# Designing a minibinder for a beta-ketoacyl synthase chain length factor

A tryptophan on one of the target's helices is the landmark of this site, which also takes in a neighbouring beta strand. The target is a beta-ketoacyl synthase chain length factor from Gammaproteobacteria, and the design is an 87-residue minibinder.

Target sequence: APLAKLALNTAISSLDGRSADYIVWVSKYGDEAKTLNILQDVLNDQTPSPTQFSTSVHNAISGLYSILCQDDTPSTSLSCSWTEGLIEAYALLKSMPEIKRVLVVAYDEPLPNIYAEAINFPAYAMAAVVTL

Starting binder: MSEEEAEELLEKIERYFLIILMTKNKKIKKKAKKKFAKNMAELAEAIDNGEVVYYDGEDLKEYLKILFEIVNDSDDGLVIRFTFNKR

Predicted starting complex, target first:
């Protein structure tokens, strides 16, 4: 999927040949789209298909990173804001002495046009390499 | 303080938090730190006065404390390097 490729490329380039001790994957709008699709499917008495795709994107990104980088770095996936992802990274650095470099990767794309509150923006990914 | 007002303050606090961490412009960073501190103080005072009942007050104060700690450490030891790509 195009978003997964964007997130993976951003993660790989941000490390610039180095490795992370822990990775935090963050998506806000992907989870919102999943939530809205679940509610819509329940109201329409249908099998939820878009939710499986959104869940697959989270799992696929972390799994593909591990395979492509030959790297089994521990990771967490959060359905949260950028701020919460950065807080997680800070907490890891403060609490676990073996963790010296944390990669936080945020990725989002616009909600489908059928939702009245959709905000139009390009799909994006952002990475933060955090060291203490 | 109403629930909507508290949410607006939180959004401002988080917005200035990110600006402080991401900006390379020293003037923008200094101004953002002032606004961050002002909004933090306003929300913390409202929590202490019992005006923010829509959130767990202790959890919210701990959240604000962590944001403040990160901002302070970003001036001393904590390094965050951002990379951004869009389609």
């Amino acid at each position: 999927a195009p978003l997964a490729k964007l997130a993976l490329n951003t993660a790989i380039s941000s490390l610039d040949g180095r490795s992370a001790d822990y990775i935090v994957w963050v998506s806000k709008y992907g989870d919102e789209a999943k939530t809205l699709n679940i509610l819509q499917d329940v109201l329409n008495d249908q099998t939820p298909s878009p939710t499986q795709f959104s869940t697959s994107v989270h799992n696929a990104i972390s799994g593909l990173y591990s395979i492509l980088c030959q790297d089994d770095t521990p990771s967490t996936s959060l359905s949260c804001s950028w701020t919460e992802g950065l807080i997680e990274a800070y907490a890891l650095l403060k609490s676990m002495p073996e963790i010296k470099r944390v990669l936080v990767v945020a990725y989002d794309e616009p909600l489908p046009n059928i939702y009245a509150e959709a905000i139009n923006f390009p799909a994006y990914a952002m990475a933060a390499v955090v060291t203490l | 303080m109403s629930e909507e007002e508290a949410e607006e303050l939180l959004e401002k606090i988080e917005r200035y938090f990110l600006i402080i961490l991401m900006t390379k412009n020293k003037k923008i960073k200094k101004k953002a730190k002032k606004k961050f501190a002002k909004n933090m103080a306003e929300l913390a005072e409202a929590i202490d006065n019992g005006e923010v009942v829509y959130y767990d007050g202790e959890d919210l104060k701990e959240y604000l404390k962590i944001l403040f700690e990160i901002v302070n450490d970003s001036d001393d030891g904590l390094v965050i390097r951002f990379t951004f790509n869009k389609r």

All structures and effects on binding here are computed predictions, not laboratory measurements. Each round mutates the current lead, meaning the best binder so far, beginning with the starting design.

## Round 1

Q: Is binding impaired by mutating leucine 78 to methionine, arginine 81 to aspartate and lysine 86 to asparagine?

A: Yes, it is predicted to be impaired, so the mutations are dropped. Binder Asp81 turns a like-charge encounter with target Arg18 into a salt bridge, but loses the hydrogen bond to the backbone of target Ser14. The other mutated residues keep their partners. The lost bond may matter, though no mutation is tested alone.

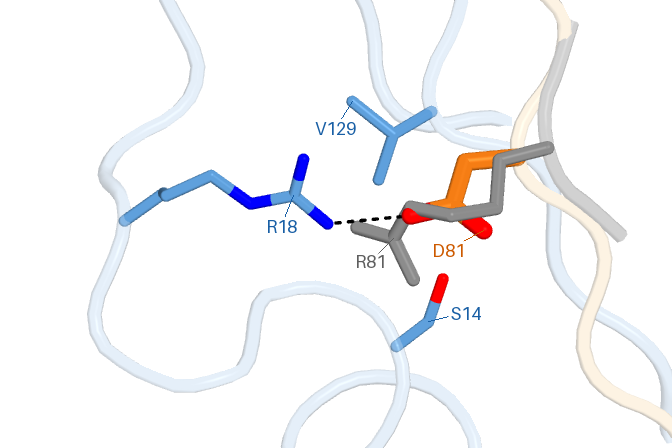
Arginine 81 to aspartate beside target Ser14, Arg18 and Val129, with the old side chain gray, the new one orange and the target's residues blue. These views use one predicted model apiece and draw its polar contacts as dashes; the description keeps to bonds found in a majority of the models.

## Round 2

Q: Is binding worse or better with isoleucine 70 to leucine and phenylalanine 82 to tyrosine?

A: Far worse in the prediction, and the current lead stays. Binder Ile70 rests against target Ile87 and Tyr90, and binder Phe82 against target Trp82, Met126 and Ala128. Different branching or an added hydroxyl may disturb this nonpolar fit, but the variant cannot be placed reliably enough to tell.

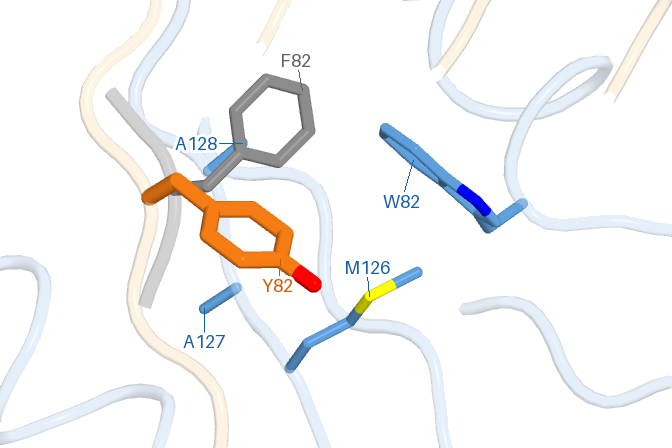
Phenylalanine 82 to tyrosine among target Trp82, Met126, Ala127 and Ala128.

## Round 3

Q: True or false: glycine 77 to aspartate with valine 79 to threonine would cost the binder some binding.

A: False; predicted binding is retained, though neither mutation is adopted. Binder residue 77 still only grazes target Thr131 and Leu132. Binder residue 79 bonds to Thr131 through its backbone, which threonine does as readily as valine.

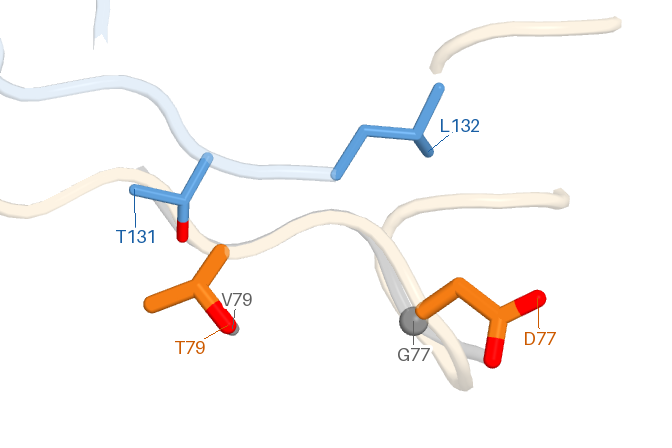
Valine 79 to threonine and glycine 77 to aspartate near target Thr131 and Leu132.

## Round 4

Q: Say whether mutating leucine 78 to alanine, isoleucine 80 to valine and threonine 83 to arginine raises binding.

A: It doesn't; modelled binding falls sharply, and the set is discarded. In the current lead, these residues meet target Tyr90 and Leu132, Val130, and Ser14, respectively. No dependable complex emerges, perhaps because trimming the first two removes hydrophobic packing while arginine crowds the strand.

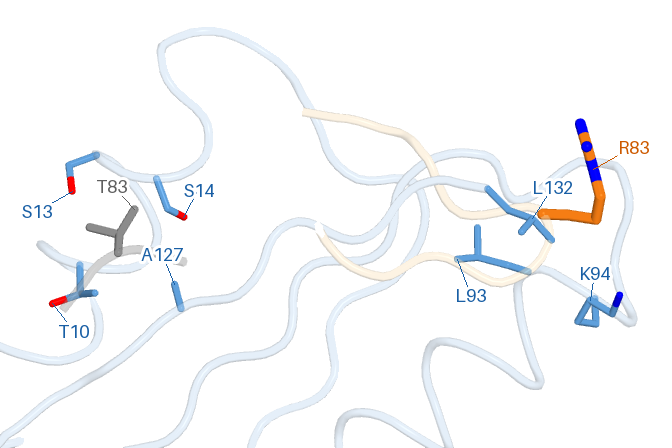
Threonine 83 to arginine, overlaid on the earlier pose, with target residues including Thr10, Ser13, Ser14 and Ala127.

## Round 5

Q: What's the verdict on glutamate 69 to tyrosine with glycine 77 to valine?

A: Unfavourable, with much weaker predicted binding, so neither is kept. Both original residues sit at the fringe of the interface, and the variant's placement is uncertain. The contacts don't explain so large a loss.

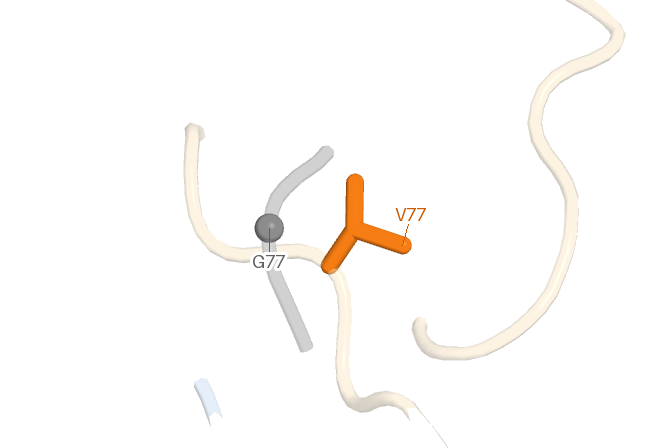
Glycine 77 to valine, with no target residue near enough to draw.

## Round 6

Q: How do threonine 83 to valine and phenylalanine 84 to tryptophan affect recognition of the target?

A: Recognition is predicted to suffer, and the current lead stands. Binder Val83 preserves the contacts with target Ser14 and Ala127. Binder Trp84 keeps target Met126 but loses Tyr124, so the larger ring may fit less well.

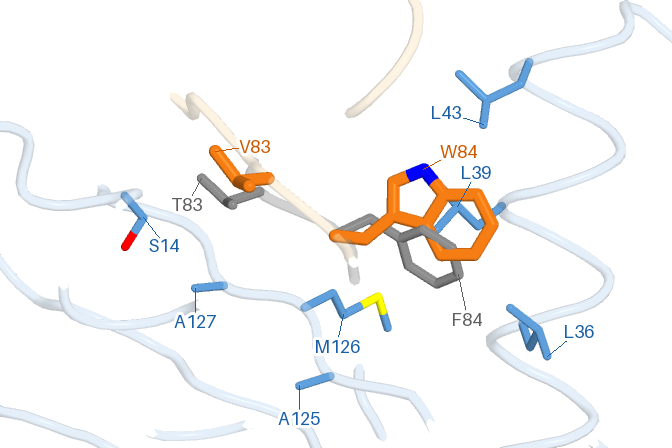
Threonine 83 to valine and phenylalanine 84 to tryptophan, with the old binder overlaid on the new pose and target residues including Ser14, Met126 and Ala127.

## Round 7

Q: Is binding impaired by glycine 77 to glutamine and isoleucine 80 to valine?

A: Yes, computed binding is impaired, and both are left behind. Binder residue 77 stays peripheral, and binder Val80 still touches target Val130. Valine is a carbon smaller than isoleucine and may fill that space less snugly, although the loop mutation could also contribute.

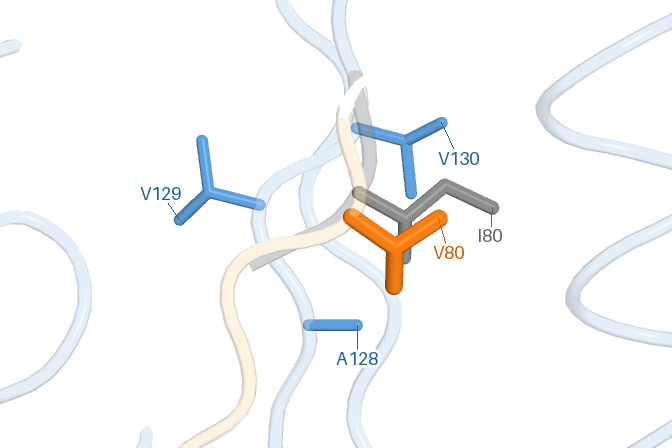
Isoleucine 80 to valine by target Ala128, Val129 and Val130, with the old binder overlaid on the new pose.

## Round 8

Q: Is binding worse or better with leucine 21 to lysine, glutamate 69 to leucine and aspartate 73 to threonine?

A: Much worse, as modelled, so none is retained. The current lead's Asp73 lies against target Tyr90 and hydrogen-bonds to it, which threonine may not reproduce. Binder Lys21 could also bring charge near the target's nonpolar Leu86. Without a trustworthy complex, both explanations are tentative.

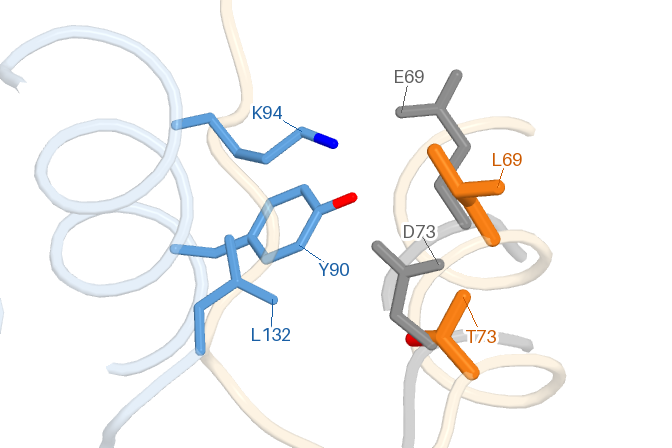
Aspartate 73 to threonine and glutamate 69 to leucine, overlaid on the earlier pose, with target Tyr90, Lys94 and Leu132.

## Round 9

Q: True or false: leucine 78 to isoleucine with phenylalanine 84 to glutamate would cost some binding.

A: True, much of the predicted binding is lost, and the pair is rejected. Binder Leu78 touches target Tyr90 and Leu132, while binder Phe84 covers target Tyr124 and Met126. The variant finds no clear placement; altered branching in the loop or a carboxylate replacing the ring could be responsible.

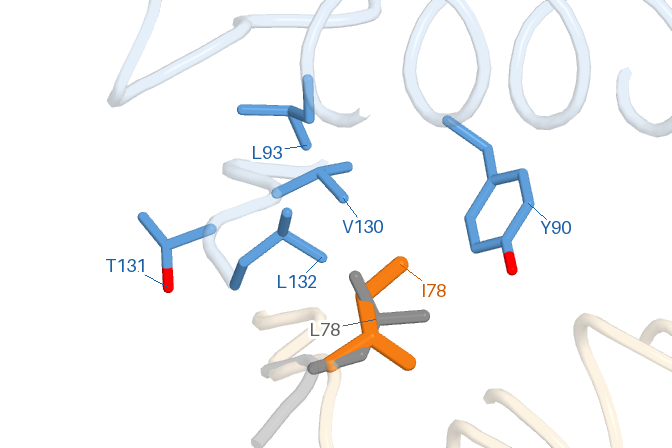
Leucine 78 to isoleucine among target Tyr90, Leu93, Val130, Thr131 and Leu132.

## Round 10

Q: Say whether leucine 67 to aspartate with arginine 81 to glutamate raises binding.

A: It doesn't; it greatly lowers predicted binding and is not carried forward. Binder Leu67 presses against target Ile87, where burying a charge should be costly. Binder Glu81 might attract target Arg18, but there is no reliable structure to show it.

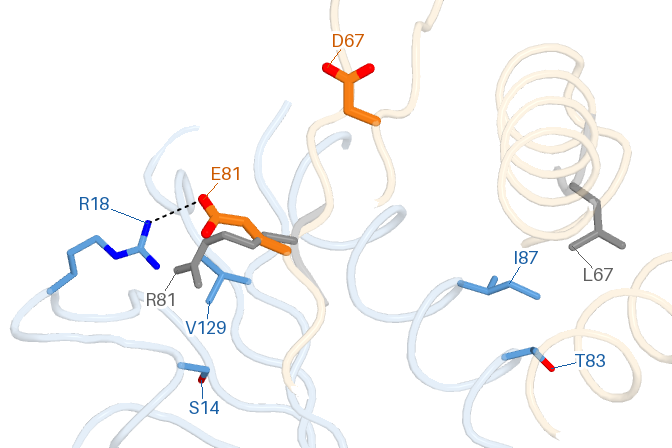
Arginine 81 to glutamate and leucine 67 to aspartate with target Ser14, Arg18, Thr83, Ile87 and Val129.

## Round 11

Q: What's the verdict on glutamate 14 to aspartate with phenylalanine 82 to leucine?

A: Unfavourable, with weaker modelled binding, so the current lead remains. Binder residue 14 still just brushes target Thr83. Binder Leu82 keeps target Trp82 and Met126 but no longer reaches Ala128, suggesting that phenylalanine fills this space better.

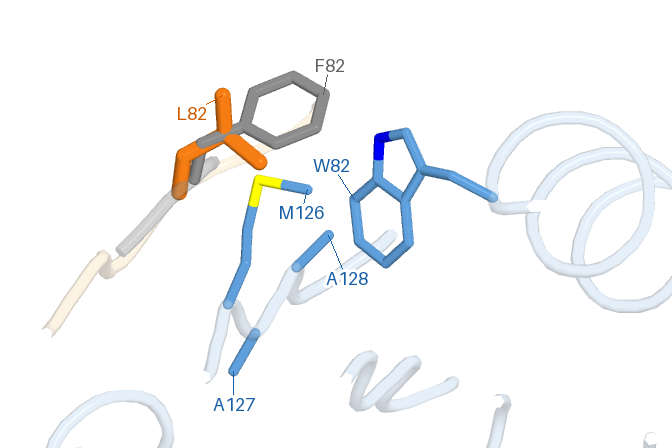
Phenylalanine 82 to leucine among target Trp82, Met126, Ala127 and Ala128.

## Round 12

Q: What do phenylalanine 84 to arginine and arginine 87 to isoleucine do to recognition?

A: Predicted recognition looks essentially the same, and the pair is not adopted. Binder Arg84 keeps target Met126 but loses Tyr124, and binder Lys86 leaves target Pro122 and Tyr124. Binder Ile87 stays against target Leu6 and trades a backbone bond to Ala123 for packing, which may offset those losses.

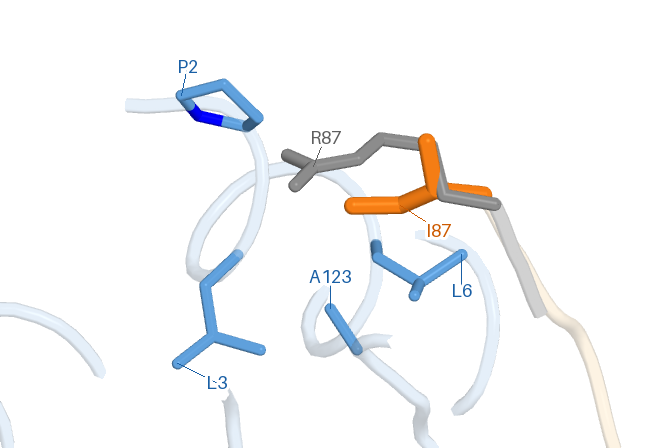
Arginine 87 to isoleucine near target Pro2, Leu3, Leu6 and Ala123.

## Round 13

Q: Is binding impaired by arginine 81 to phenylalanine and phenylalanine 84 to histidine?

A: Yes, it is expected to be impaired, so both are dropped. Binder Phe81 keeps the backbone pairing with target Val129 but cannot hydrogen-bond to Ser14, a loss shared with round 1. Binder His84 retains target Met126 without Tyr124. Either mutation could contribute.

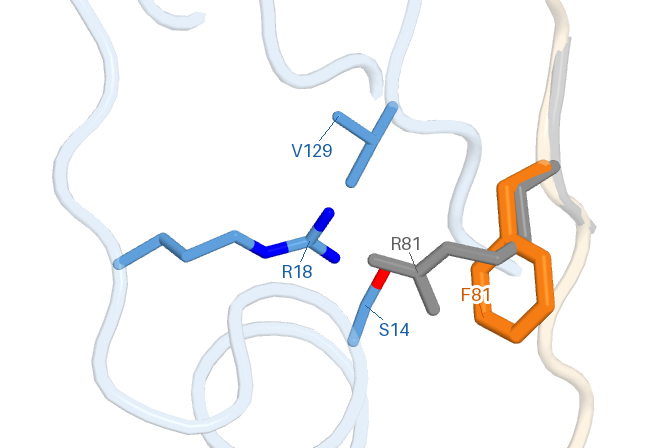
Arginine 81 to phenylalanine beside target Ser14, Arg18 and Val129.

## Round 14

Q: Is binding worse or better with leucine 18 to glutamine and leucine 67 to valine?

A: Far worse by prediction, leaving the current lead in place. Binder Leu18 leans on target Trp82, and binder Leu67 on target Ile87. The variant has no convincing bound arrangement, plausibly because making one leucine polar and shortening the other weakens the packing between helices.

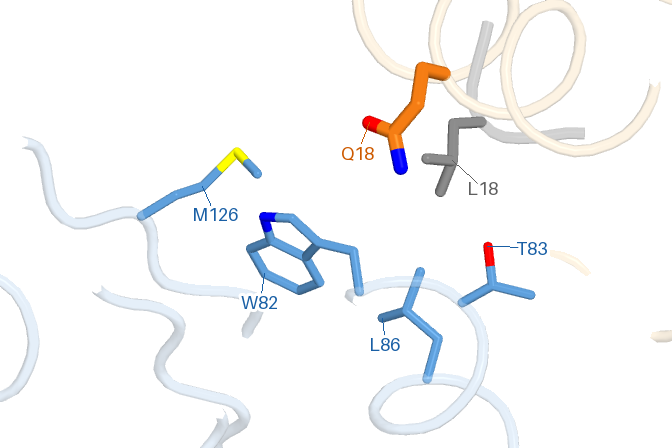
Leucine 18 to glutamine, overlaid on the earlier pose, with target Trp82, Thr83, Leu86 and Met126.

## Round 15

Q: True or false: glutamate 14 to glutamine with valine 79 to glycine would cost some binding.

A: False; computed binding is retained, and the current lead is unchanged. Binder Gln14 stays at the rim, while binder Tyr63 gains a hydrogen bond to target Glu84. Binder Gly79 still pairs with target Thr131, suggesting that this contact needs only the backbone.

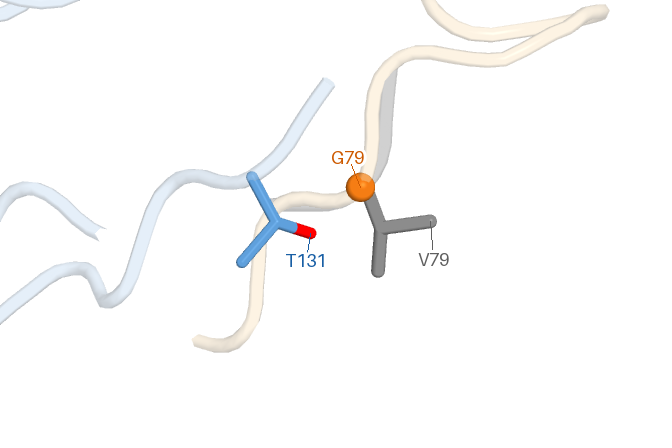
Valine 79 to glycine opposite target Thr131.

## Round 16

Q: Say whether leucine 67 to threonine with isoleucine 80 to valine raises binding.

A: It doesn't; predicted binding drops steeply, and neither is kept. The side chains facing target Ile87 and Val130 both shrink, and the first becomes polar. Although the new contacts are uncertain, lost hydrophobic packing would fit the earlier results at both positions.

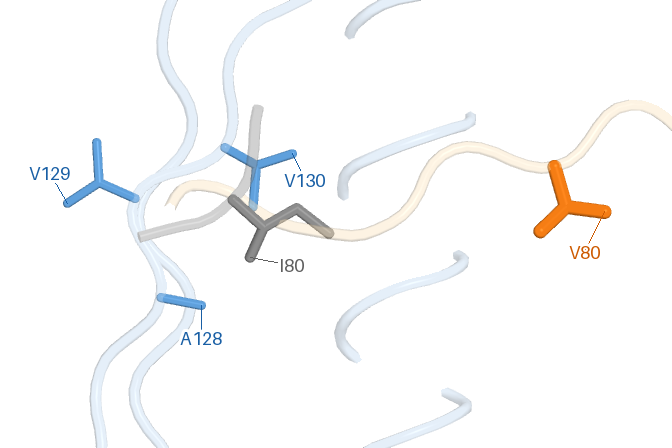
Isoleucine 80 to valine, overlaid on the earlier pose, by target Ala128, Val129 and Val130.

## Round 17

Q: What's the verdict on isoleucine 66 to methionine with isoleucine 80 to valine?

A: Unfavourable, with weaker expected binding, so the pair is set aside. The mutated residues still meet target Ile87 and Val130, and binder Asp73 even gains a salt bridge to target Lys94. These contacts don't explain the decline, though valine at binder position 80 is a recurring suspect.

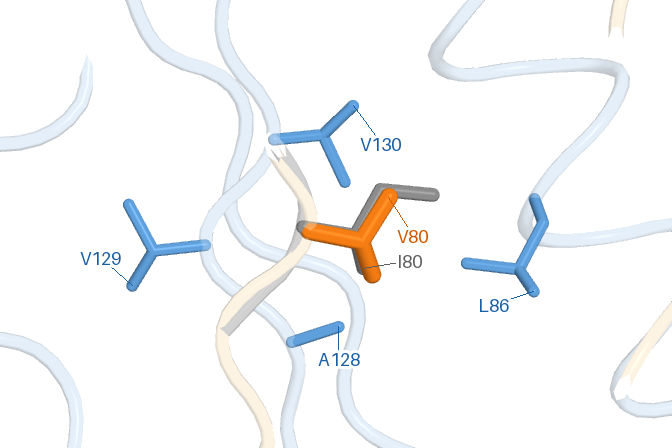
Isoleucine 80 to valine with target Leu86, Ala128, Val129 and Val130.

## Round 18

Q: How is recognition affected by leucine 10 to lysine, glutamate 69 to aspartate and valine 79 to glutamine?

A: Predicted recognition improves, and this variant becomes the current lead. Binder Asp69 settles against target Tyr90, which glutamate only skimmed. Binder Gln79 keeps the backbone bond to target Thr131, and binder Lys10 makes no lasting contact. Closer packing on Tyr90 may help, as may a new salt bridge from binder Asp73 to target Lys94. However, both also appear in round 17, so they are an incomplete explanation.

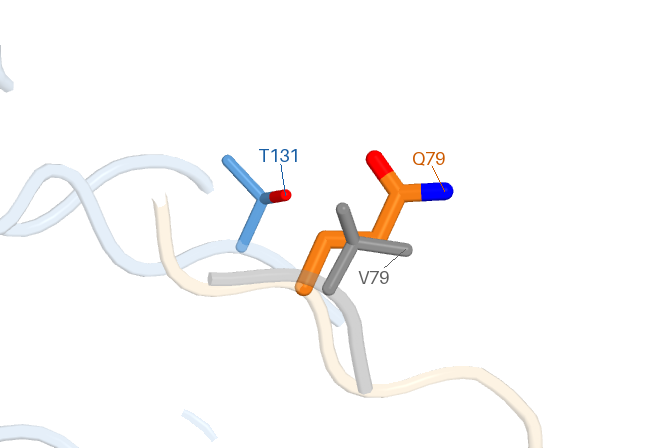
Valine 79 to glutamine opposite target Thr131, with the old binder overlaid on the new pose.

## Round 19

Q: Is binding impaired by phenylalanine 17 to leucine and leucine 78 to methionine?

A: Not at all; it is predicted to be enhanced, and both join the current lead. Binder residue 17 moves from target Thr83 to Trp82, while binder Met78 keeps target Tyr90 and Leu132. The binder's Leu18, Ile66 and Ile70 gain target Met126, Tyr90 and Leu86, respectively, although binder Phe82 loses target Trp82. The helices seem to nest more closely. Met78 also appears in the weaker variant of round 1, so its own contribution is unresolved.

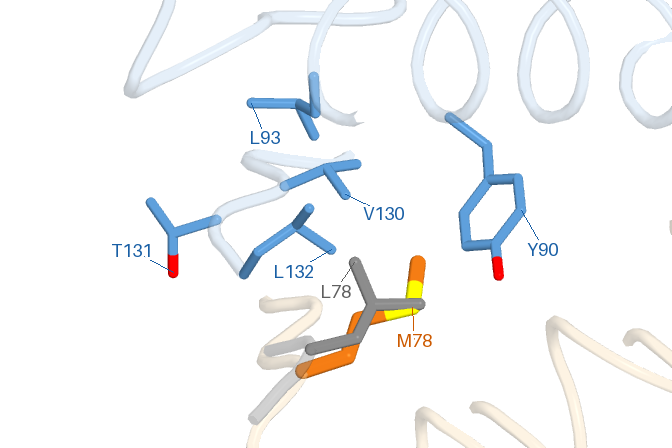
Leucine 78 to methionine among target Tyr90, Leu93, Val130, Thr131 and Leu132.

## The resulting design

The best design comes from round 19 and is predicted to bind far better than the start. It carries leucine 10 to lysine, phenylalanine 17 to leucine, glutamate 69 to aspartate, leucine 78 to methionine and valine 79 to glutamine.

Final binder: MSEEEAEELKEKIERYLLIILMTKNKKIKKKAKKKFAKNMAELAEAIDNGEVVYYDGEDLKEYLKILFDIVNDSDDGMQIRFTFNKR

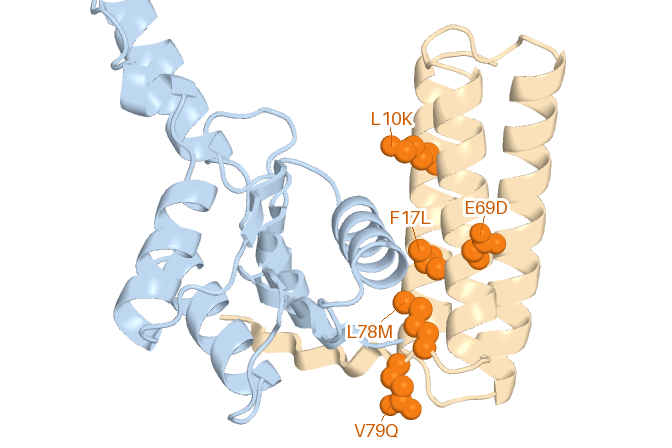
The whole final complex, with the target pale blue, the binder pale orange and side chains that differ from the start as orange spheres.

## What this target wants from a binder

Because the mutations always come in groups, preferences at single positions are inferences. The predictions favour a binder strand whose residues 79, 81, 83 and 85 pair through the backbone with target Thr131, Val129, Ala127 and Ala125. Between them, they favour full-sized hydrophobic side chains: Ile80 against target Val130, and Phe82 against target Met126 and Ala128. Binder Phe84 suits target Tyr124 and Met126, though arginine is tolerated there alongside binder Ile87. Binder Arg81 supplies a hydrogen bond to target Ser14, while position 79 accepts varied side chains.

On the binder's helices, the predictions favour leucines 17 and 18 against target Trp82, and Tyr63, Ile66, Leu67 and Ile70 around target Ile87. Target Tyr90 is best served by binder Asp69, a hydrogen-bonding Asp73 that also reaches target Lys94, and methionine or leucine at 78.

The predictions argue against shortening binder Ile80, replacing Phe82 or Asp73, putting polar or smaller residues at 18 or 67, and giving up Arg81 merely to complement the charge of target Arg18.